Side-chain replacements in a minibinder against a DUF6602 protein

The target was a DUF6602 domain-containing protein from Gammaproteobacteria.

Target sequence: MSNQIFQSLVKSKIDNLKSAYETSKDIFWDKEKKQLIHPGEYGEFREKAVSELLNFFIPQNLKISEGFIISSDGGVSTQCDIIIYDPNSCPKIADSAHQKFFPIECVVAIGEIKSEIKTKSDLTKILTKLAEIKKLKELVPEATPYRSYKDEPFIPLHKPFDQIYSFVLSKSLPKSLESDSFINLDIEQRHMHNILVGIDSGHHCYTYGKMTNYYYPETSGEQHEQVWRTLKEKELPTNFGIFLTSLFYHCQIATLLELDIVRYCTNEFTNEP

Starting binder sequence: MTEKEIAKMIIDFNKENDDLDASFHLALRLTKQPGVSKEKVIKEARKQADSEEIESLVDYLEKYL

Here is the predicted structure of the unmutated complex.
């Protein structure tokens, strides 16, 4: 059972994204110099195409941006390609023409958009960056949710919905993932990605017990086994459909924290010697 | 729908889709309906489980639903 209009729109958005990957390479490639004309603009073109697709799917109470994530203890992330955040709890910390900054308390999901990731070594650098950002949410002092599943307290060591959802979307991922799904990272497993998507190849996710196709690396202290799922060509849009629905569900259930604005401003209002 | 029928729907959905997370969210939606006991749905799902995969699904529901 399905809705024909919805399926056609989804297929159109996915086809547009795939076309944007091919078209952006053609537009920004200098055939005479055999190099990209504007490598930064090539990346921005892809990120915009992904943002359009995600805006079609995510709940409208959330917004998508690129930029930086900040914390009240003075932390600043590296640049994020995709930040999904709650605008209703987030102050406007950005100039419309300049860099944008998002308090970790309002962030639901983060993503990296790549054209090609050739090696597991390159992949682990990206995943380590995402993990460092996910860790920032656990360091929020006196973390107080204003939204949480079952109105339960914030316990990110145990509750998967308390974690930031992270993903990587790339045209190609390291081929070796298809024969050996294990990615060795020197990080806490709960901070690993929720999903890696190879547009034309498949996705990387986890098991839960004997079930495959689960998108949280750790729950209640149990570390889940990594798995590769190859794209089934006969079932469209299987690879994207799984990613988009997984992200949608997380966006609906994720814990959001109250912003302690005073901690971001501390020391500006004290007269102590 | 009865808790037994809801449990069957969740299990059948999981068998067709092979996706624990999607099955959990179906369970959340169906058990929000008035008069539905999550505990009874979980008990019925355990009775209906016929594989190690479905037992893992029921373990997840028992813990997080």
């Amino acid at each position: 059972m399905s809705n024909q209009i919805f399926q056609s729109l989804v297929k159109s958005k996915i086809d547009n994204l795939k076309s944007a990957y091919e078209t952006s390479k053609d537009i920004f490639w200098d055939k005479e110099k055999k190099q990209l004309i504007h490598p930064g603009e090539y990346g921005e073109f892809r990120e915009k195409a992904v943002s359009e697709l995600l805006n079609f799917f995510i709940p409208q109470n959330l917004k998508i941006s690129e930029g930086f994530i900040i914390s009240s203890d003075g932390g600043v992330s590296t640049q994020c390609d995709i930040i999904i955040y709650d605008p209703n709890s987030c102050p406007k910390i950005a100039d419309s023409a300049h860099q944008k900054f998002f308090p970790i308390e309002c962030v639901v999901a983060i993503g990296e958009i790549k054209s090609e990731i050739k090696t597991k070594s390159d992949l682990t650098k990206i995943l380590t960056k995402l993990a460092e950002i996910k860790k920032l949410k656990e360091l929020v002092p006196e973390a107080t949710p204003y939204r949480s599943y079952k109105d339960e307290p914030f316990i990110p060591l145990h509750k998967p919905f308390d974690q930031i959802y992270s993903f990587v979307l790339s045209k190609s991922l390291p081929k070796s993932l298809e024969s050996d799904s294990f990615i060795n990272l020197d990080i806490e497993q709960r901070h690993m990605h929720n999903i890696l998507v190879g547009i034309d190849s498949g996705h990387h996710c986890y098991t839960y017990g004997k079930m495959t196709n689960y998108y949280y690396p750790e729950t209640s202290g149990e570390q889940h086994e990594q798995v590769w799922r190859t794209l089934k060509e006969k079932e469209l849009p299987t690879n994207f459909g799984i990613f988009l629905t997984s992200l949608f569900y997380h966006c609906q259930i994720a814990t959001l924290l109250e912003l302690d604005i005073v901690r971001y401003c501390t020391n500006e209002f004290t007269n102590e010697p | 729908m009865t808790e037994k029928e809801i449990a069957k729907m969740i299990i059948d959905f999981n068998k067709e889709n092979d996706d624990l997370d999607a099955s959990f969210h179906l369970a959340l939606r169906l058990t929000k309906q008035p008069g539905v006991s999550k505990e009874k749905v979980i008990k019925e799902a355990r009775k209906q489980a016929d594989s190690e995969e479905i037992e893992s699904l029921v373990d997840y529901l028992e813990k997080y639903l």

Every structure and outcome here reflects a computed view of the interface, not a laboratory measurement.

The first trial used the starting binder as the template, the best design so far, and changed leucine 28 to glutamate and serine 56 to valine. Leu28 had rested on the target's Tyr149, while Ser56 had touched target Gly209 and hydrogen bonded to the Lys210 backbone. At a glance, the pair seemed to hurt predicted binding. Glu28 still met Tyr149, but Val56 lay against target Tyr208 and Met211. Valine has no hydroxyl, and the lost hydrogen bond may have contributed.

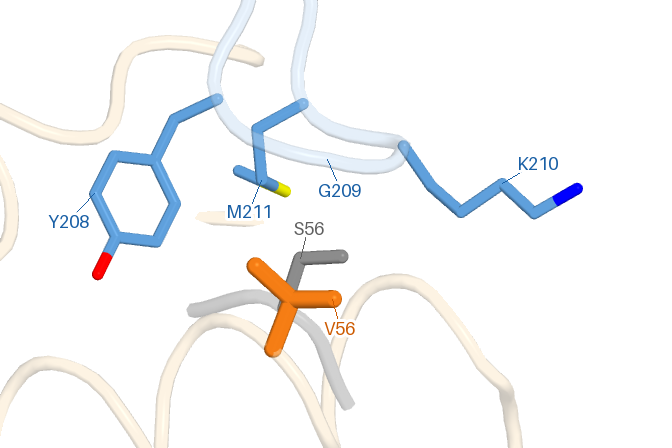
Serine 56 to valine, with the old side chain gray, the new one orange and target Tyr208, Gly209, Lys210 and Met211 blue. Dashes in these pictures mark polar contacts in a single prediction; the text counts only contacts that most of the models share.

The second trial changed aspartate 19 to asparagine and leucine 20 to phenylalanine. Asp19, in a loop, had hydrogen bonded to target Tyr215, and Leu20, in helix 2, had nestled against target Tyr208 and Tyr214. As a result of these replacements, predicted affinity was lost. Asn19 bonded to target Thr245 instead, and Phe20 left Tyr208 for target Met211 and Asn213, suggesting that the ring fitted leucine's place poorly.

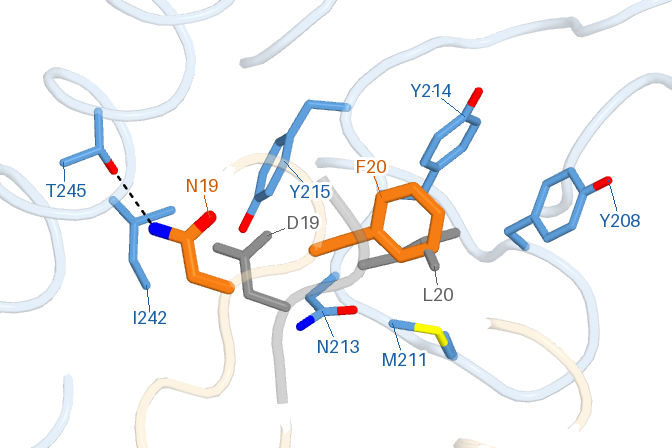
Leucine 20 to phenylalanine and aspartate 19 to asparagine, near target Tyr208, Tyr214, Tyr215 and Thr245.

The third trial changed leucine 20 to isoleucine, beside the same two tyrosines, and alanine 22 to phenylalanine, where alanine had only grazed target Tyr249. With both installed, the binder was predicted to be about equivalent, so the template stayed. Ile20 kept both tyrosines, and Phe22 spread over target Tyr215, Ile242, Thr245, Ser246 and Tyr249. Losses elsewhere, including the salt bridge from binder Asp18 to target Arg229, may have offset the added surface.

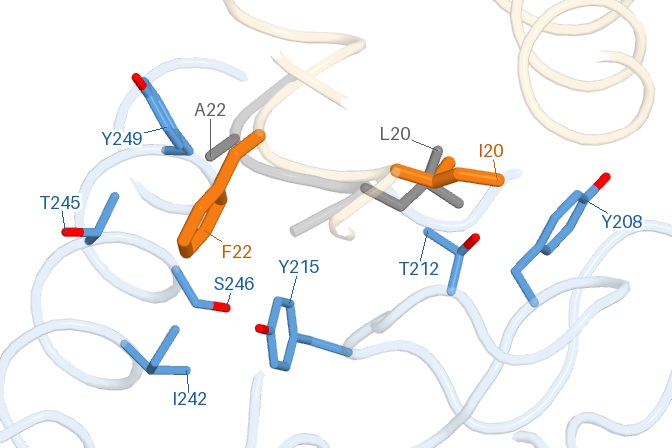
Leucine 20 to isoleucine and alanine 22 to phenylalanine, with target Tyr208, Tyr215, Ile242 and Tyr249.

Next came histidine 25 to phenylalanine and serine 56 to glutamate. His25 had leaned on target Tyr249 and Ile253, and Ser56 on target Gly209. The combination appeared to weaken modelled binding. Phe25 added target Phe161, and Glu56 preserved the bond to the target's Lys210 backbone, but the binder's Asp18 salt bridge disappeared. Preserving that hydrogen bond was apparently not enough, so serine's small size may also have mattered.

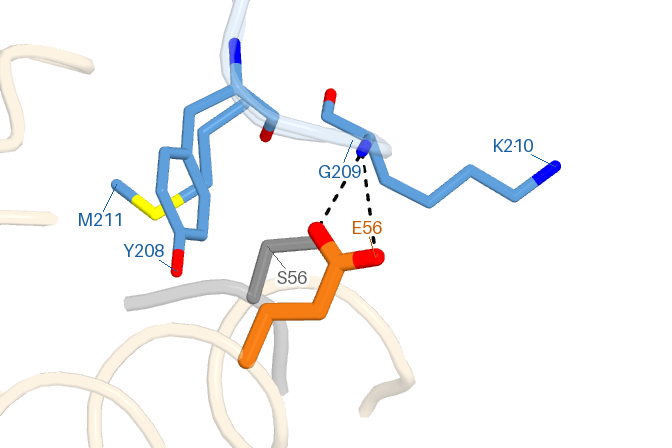
Serine 56 to glutamate, beside target Gly209, Lys210 and Met211.

The fifth trial paired serine 56 to glutamate, again facing target Gly209 and Lys210, with lysine 63 to phenylalanine. Lys63, farther along helix 4, had hydrogen bonded to target Ser220. Computed affinity fell as a result. Glu56 kept serine's contacts, but Phe63 could only rest against Ser220, and binder Asp18 again lost target Arg229. The missing polar links were a plausible cost.

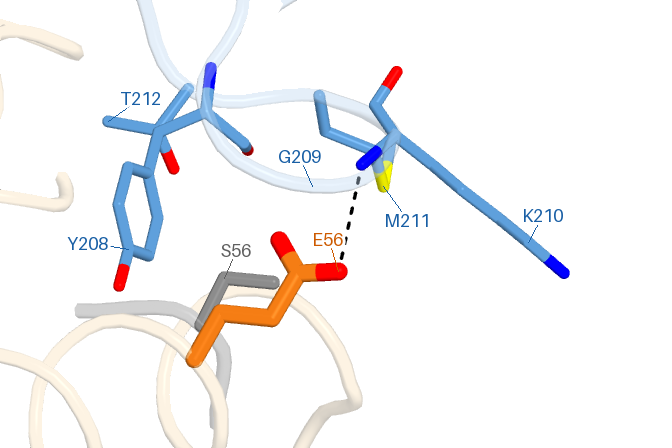
Serine 56 to glutamate, with the target loop from Tyr208 to Thr212.

The sixth trial changed leucine 20 to phenylalanine and lysine 38 to aspartate. Leu20 had contacted target Tyr208 and Tyr214, whereas Lys38, in helix 3, had no lasting partner. So altered, the binder was predicted to be far inferior. Asp38 formed a salt bridge with target Lys150, but Phe20 again left Tyr208, and binder Asp18 and Asp19 lost their links to target Arg229 and Tyr215. The disturbance around position 20 probably outweighed the new charge pair.

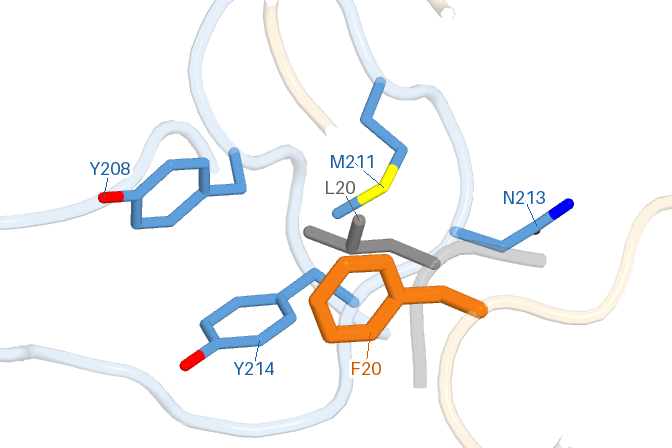
Leucine 20 to phenylalanine, among target Tyr208, Met211, Asn213 and Tyr214.

The seventh trial changed aspartate 19 to valine and serine 56 to alanine. The old side chains had hydrogen bonded to the target's Tyr215 and Lys210 backbone, respectively. This seemed to hurt predicted binding badly. The binder could not be placed reliably, leaving no new contacts to interpret. Removing polar anchors from two separate regions may have been too much.

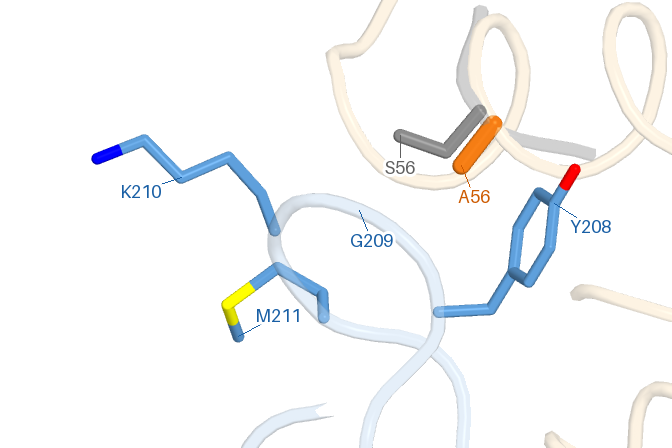
Serine 56 to alanine, with target Tyr208, Gly209, Lys210 and Met211.

The eighth trial combined aspartate 19 to asparagine, opposite target Tyr215, with histidine 25 to phenylalanine, opposite target Tyr249 and Ile253. The replacements cost predicted affinity. Phe25 retained histidine's partners, while Asn19 gave up Tyr215 and merely brushed target Thr245. That pointed toward position 19, although neither replacement was tried alone.

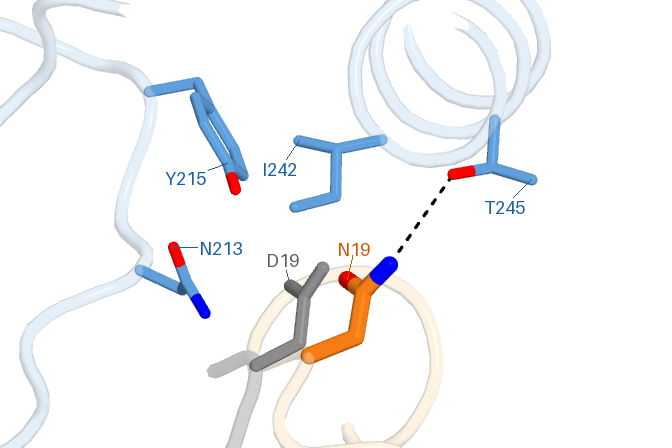
Aspartate 19 to asparagine, near target Asn213, Tyr215 and Thr245.

The ninth trial changed histidine 25 to glutamine and glutamate 52 to serine. His25 had met target Tyr249 and Ile253, and Glu52 had lain along target Lys210. With these in place, the design was expected to be a much poorer binder. No dependable arrangement of the complex emerged. Losing a flat ring at one site and an acid near lysine at the other was a possible explanation.

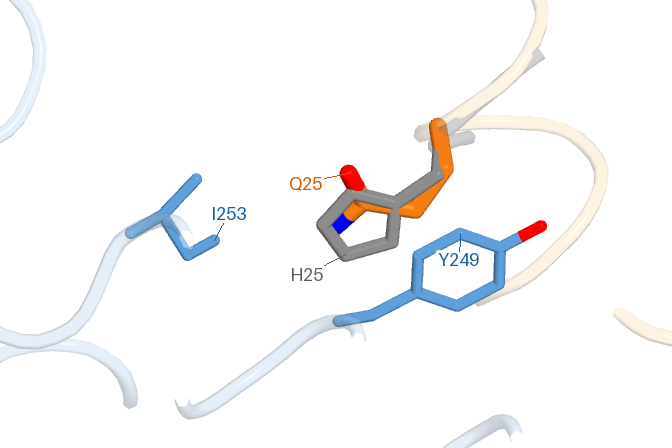
Histidine 25 to glutamine, with target Tyr249 and Ile253.

The tenth trial changed histidine 25 to phenylalanine and leucine 28 to tyrosine, where the former had touched target Tyr249 and Ile253 and the latter target Tyr149. On a quick reading, modelled binding suffered. Both rings kept those partners, and Phe25 reached target Phe161. Binder Lys38 now lay near target Lys150, a possible repulsion, but the contacts offered no clear explanation.

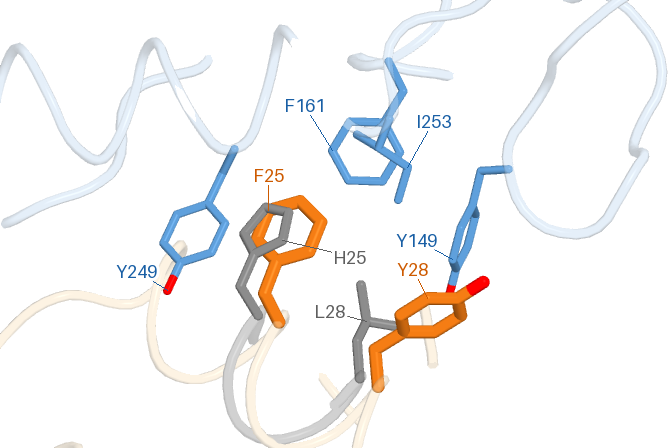
Histidine 25 to phenylalanine and leucine 28 to tyrosine, with target Tyr149, Phe161, Tyr249 and Ile253.

The eleventh trial changed asparagine 14 to glycine and tyrosine 60 to phenylalanine. Asn14, in helix 1, had touched target Met211. Tyr60, in helix 4, had pressed against target Tyr208 and Tyr214, hydrogen bonding to the latter. As a result, predicted affinity was gained, and this design became the template. Phe60 kept both ring contacts without the bond, Gly14 hardly reached Met211, and binder Asp19 and Tyr64 picked up target Asn213 and Lys150, respectively. The ring seemed to matter more than its hydroxyl, though either replacement could have supplied the gain.

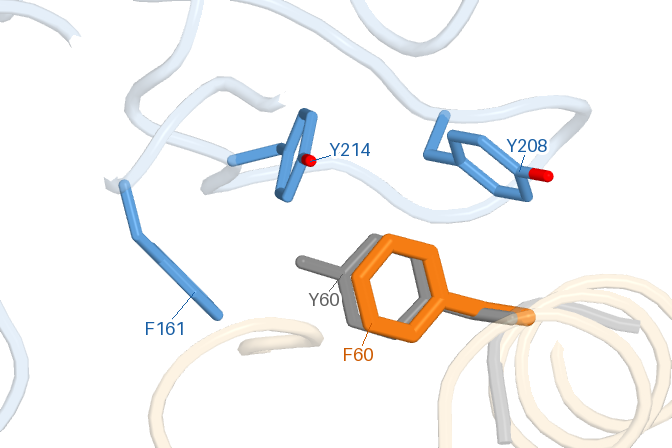
Tyrosine 60 to phenylalanine, beside target Phe161, Tyr208 and Tyr214.

The twelfth trial changed phenylalanine 24 to tryptophan and leucine 28 to aspartate. One turn apart on helix 2, both had contacted target Tyr149, and Phe24 also target Phe161. With these installed, the binder was predicted to be superior, and it became the template. Trp24 held the same partners, and Asp28 added a hydrogen bond to Tyr149. Binder Leu20 and Asp21 gained backbone bonds with target Thr212 and Asn213, while binder Asp19 released target Tyr215. The broader ring, the polar partner for tyrosine and the backbone pairing may all have helped.

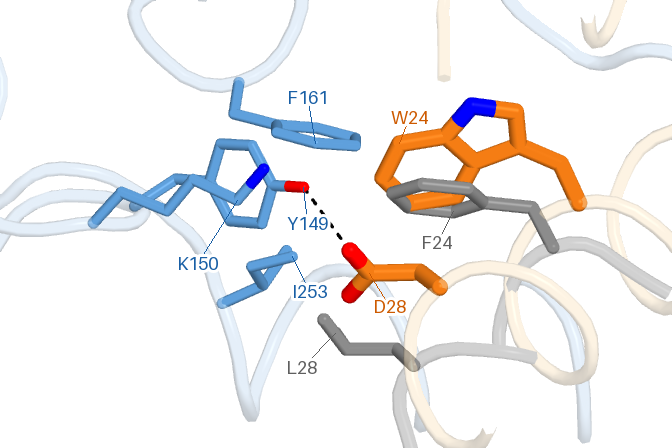
Phenylalanine 24 to tryptophan and leucine 28 to aspartate, with target Tyr149, Lys150 and Phe161.

The thirteenth trial changed leucine 20 to tyrosine and serine 23 to threonine. In the template, Leu20 sat among target Tyr208, Met211 and Tyr214, and Ser23 skimmed Met211. The pair appeared very harmful to computed binding. Tyr20 lost Met211, Tyr214 and the backbone bond to target Thr212, Thr23 found no regular partner, and the binder's Asp18 salt bridge broke. Again, a ring at position 20 seemed too bulky.

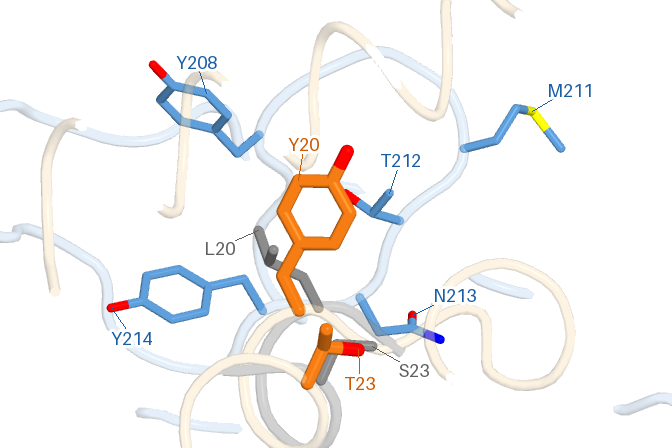
Leucine 20 to tyrosine and serine 23 to threonine, near target Tyr208, Met211, Thr212 and Tyr214.

The fourteenth trial changed aspartate 19 to serine and leucine 20 to isoleucine. Asp19 had rested on target Asn213, and Leu20 on target Tyr208, Met211 and Tyr214. Predicted affinity dropped in consequence. Ser19 bonded to the Asn213 backbone and Ile20 kept all of leucine's partners, although binder Ser56 no longer lay against target Lys210. These small shifts did not readily explain the result.

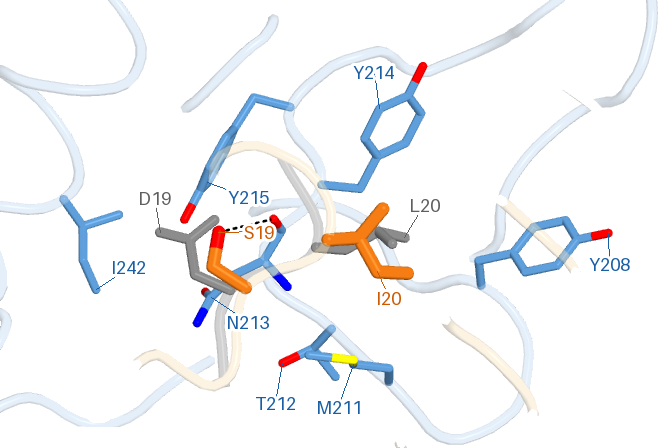
Leucine 20 to isoleucine and aspartate 19 to serine, with target Tyr208, Met211, Asn213 and Tyr214.

The fifteenth trial changed glutamate 52 to lysine and phenylalanine 60 to tyrosine. Glu52 had flanked target Lys210, and Phe60 target Tyr208 and Tyr214. Carrying both, the design was modelled as an inferior binder. Tyr60 recovered its hydrogen bond to Tyr214, but binder Asp21 lost its backbone bond with target Asn213. Lys52 remained against Lys210, so like charges, the restored hydroxyl or both could have been responsible.

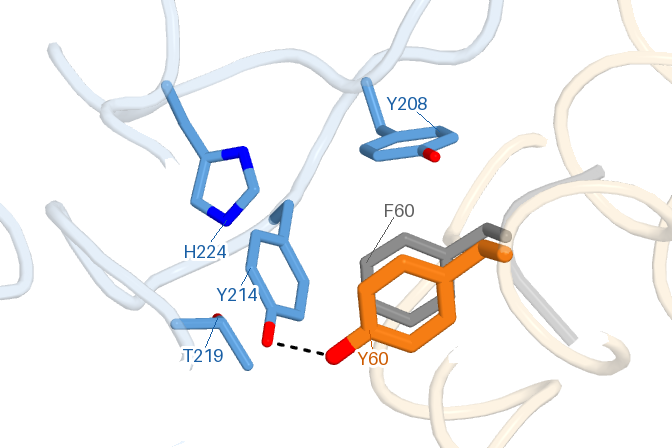
Phenylalanine 60 to tyrosine, with target Tyr208, Tyr214, Thr219 and His224.

The sixteenth trial revisited those contacts, changing glutamate 52 to aspartate and phenylalanine 60 to lysine. This looked severely damaging to predicted binding. The binder's position was too uncertain to assign contacts. A flexible, charged lysine was probably a poor substitute for a ring against the target's tyrosines, though the shorter acid may have contributed.

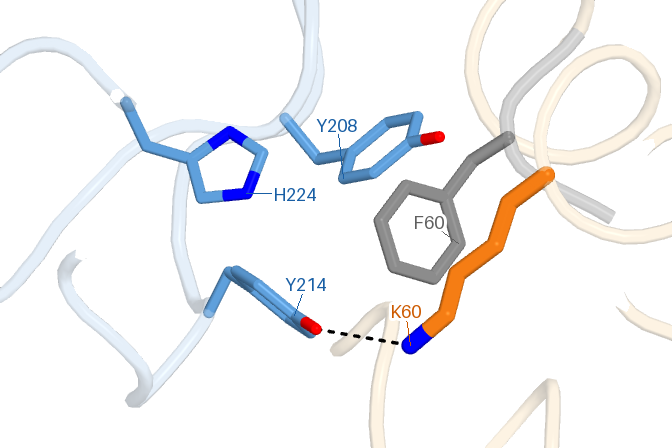
Phenylalanine 60 to lysine, with target Tyr208, Tyr214 and His224.

The seventeenth trial changed leucine 20 to phenylalanine and aspartate 28 to arginine. Leu20 had lain among target Tyr208, Met211 and Tyr214, and Asp28 had bonded to target Tyr149. As a result, much predicted affinity was lost. Phe20 parted from Met211 and Tyr214, Arg28 touched Tyr149 and target Ile253 without a hydrogen bond, and binder Asp18 lost its salt bridge. Both replacements plausibly loosened the hold of helix 2.

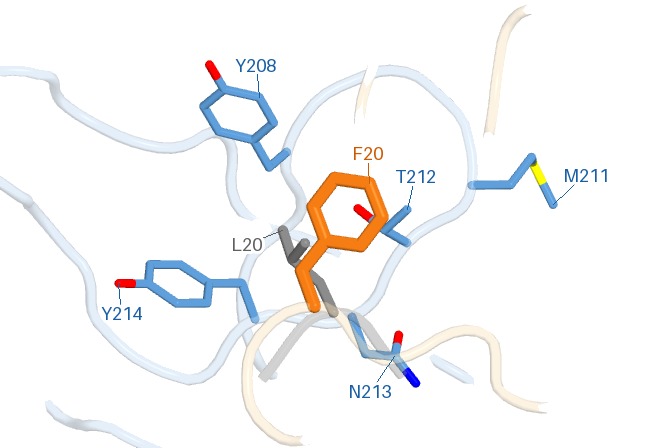
Leucine 20 to phenylalanine, beside target Tyr208, Met211, Thr212 and Tyr214.

The eighteenth trial changed aspartate 28 to glutamate and lysine 38 to glutamine. Asp28 had bonded to target Tyr149, and Lys38 had sat close to the like-charged target Lys150. With both installed, the binder was predicted to be roughly equivalent, and the template was kept. Glu28 preserved the hydrogen bond, and Gln38 made no consistent contact. Either acid seemed acceptable here, and the neighboring lysines had probably cost little.

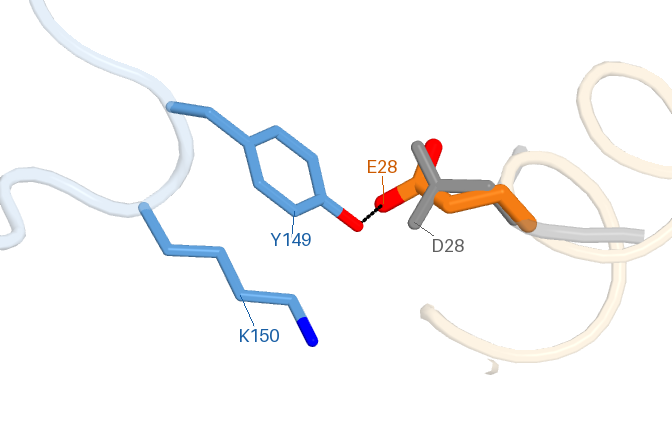
Aspartate 28 to glutamate, with target Tyr149 and Lys150.

The best design overall came from the twelfth trial and was predicted to bind far better than the start, with a confidently modelled interface. It carried asparagine 14 to glycine, phenylalanine 24 to tryptophan, leucine 28 to aspartate and tyrosine 60 to phenylalanine.

Final binder sequence: MTEKEIAKMIIDFGKENDDLDASWHLADRLTKQPGVSKEKVIKEARKQADSEEIESLVDFLEKYL

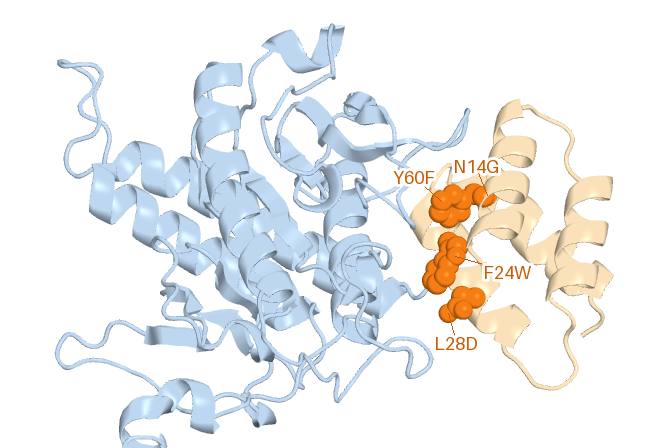
The whole final complex, with the target pale blue, the binder pale orange and side chains that differ from the start as orange spheres.

The predictions favored a binder that held the target's loop from Tyr208 to Tyr215 with helices 2 and 4. On the binder, that meant aliphatic Leu20 and aromatic Phe60 against target Tyr208 and Tyr214, backbone pairing from positions 20 and 21 to target Thr212 and Asn213, and small, polar Ser56 with acidic Glu52 at target Lys210. Nearby, they favored tryptophan at 24 against target Tyr149 and Phe161, together with an acid at 28 bonded to Tyr149. The best design also kept its His25 on target Tyr249, its Asp19 by target Asn213 and its Asp18 paired with target Arg229.

Because replacements came in pairs, each preference remained an inference. The predictions went against designs with a ring at binder position 20, lysine at 52 or 60, arginine at 28, or any tested substitute for Asp19, His25 or Ser56, even when new contacts appeared.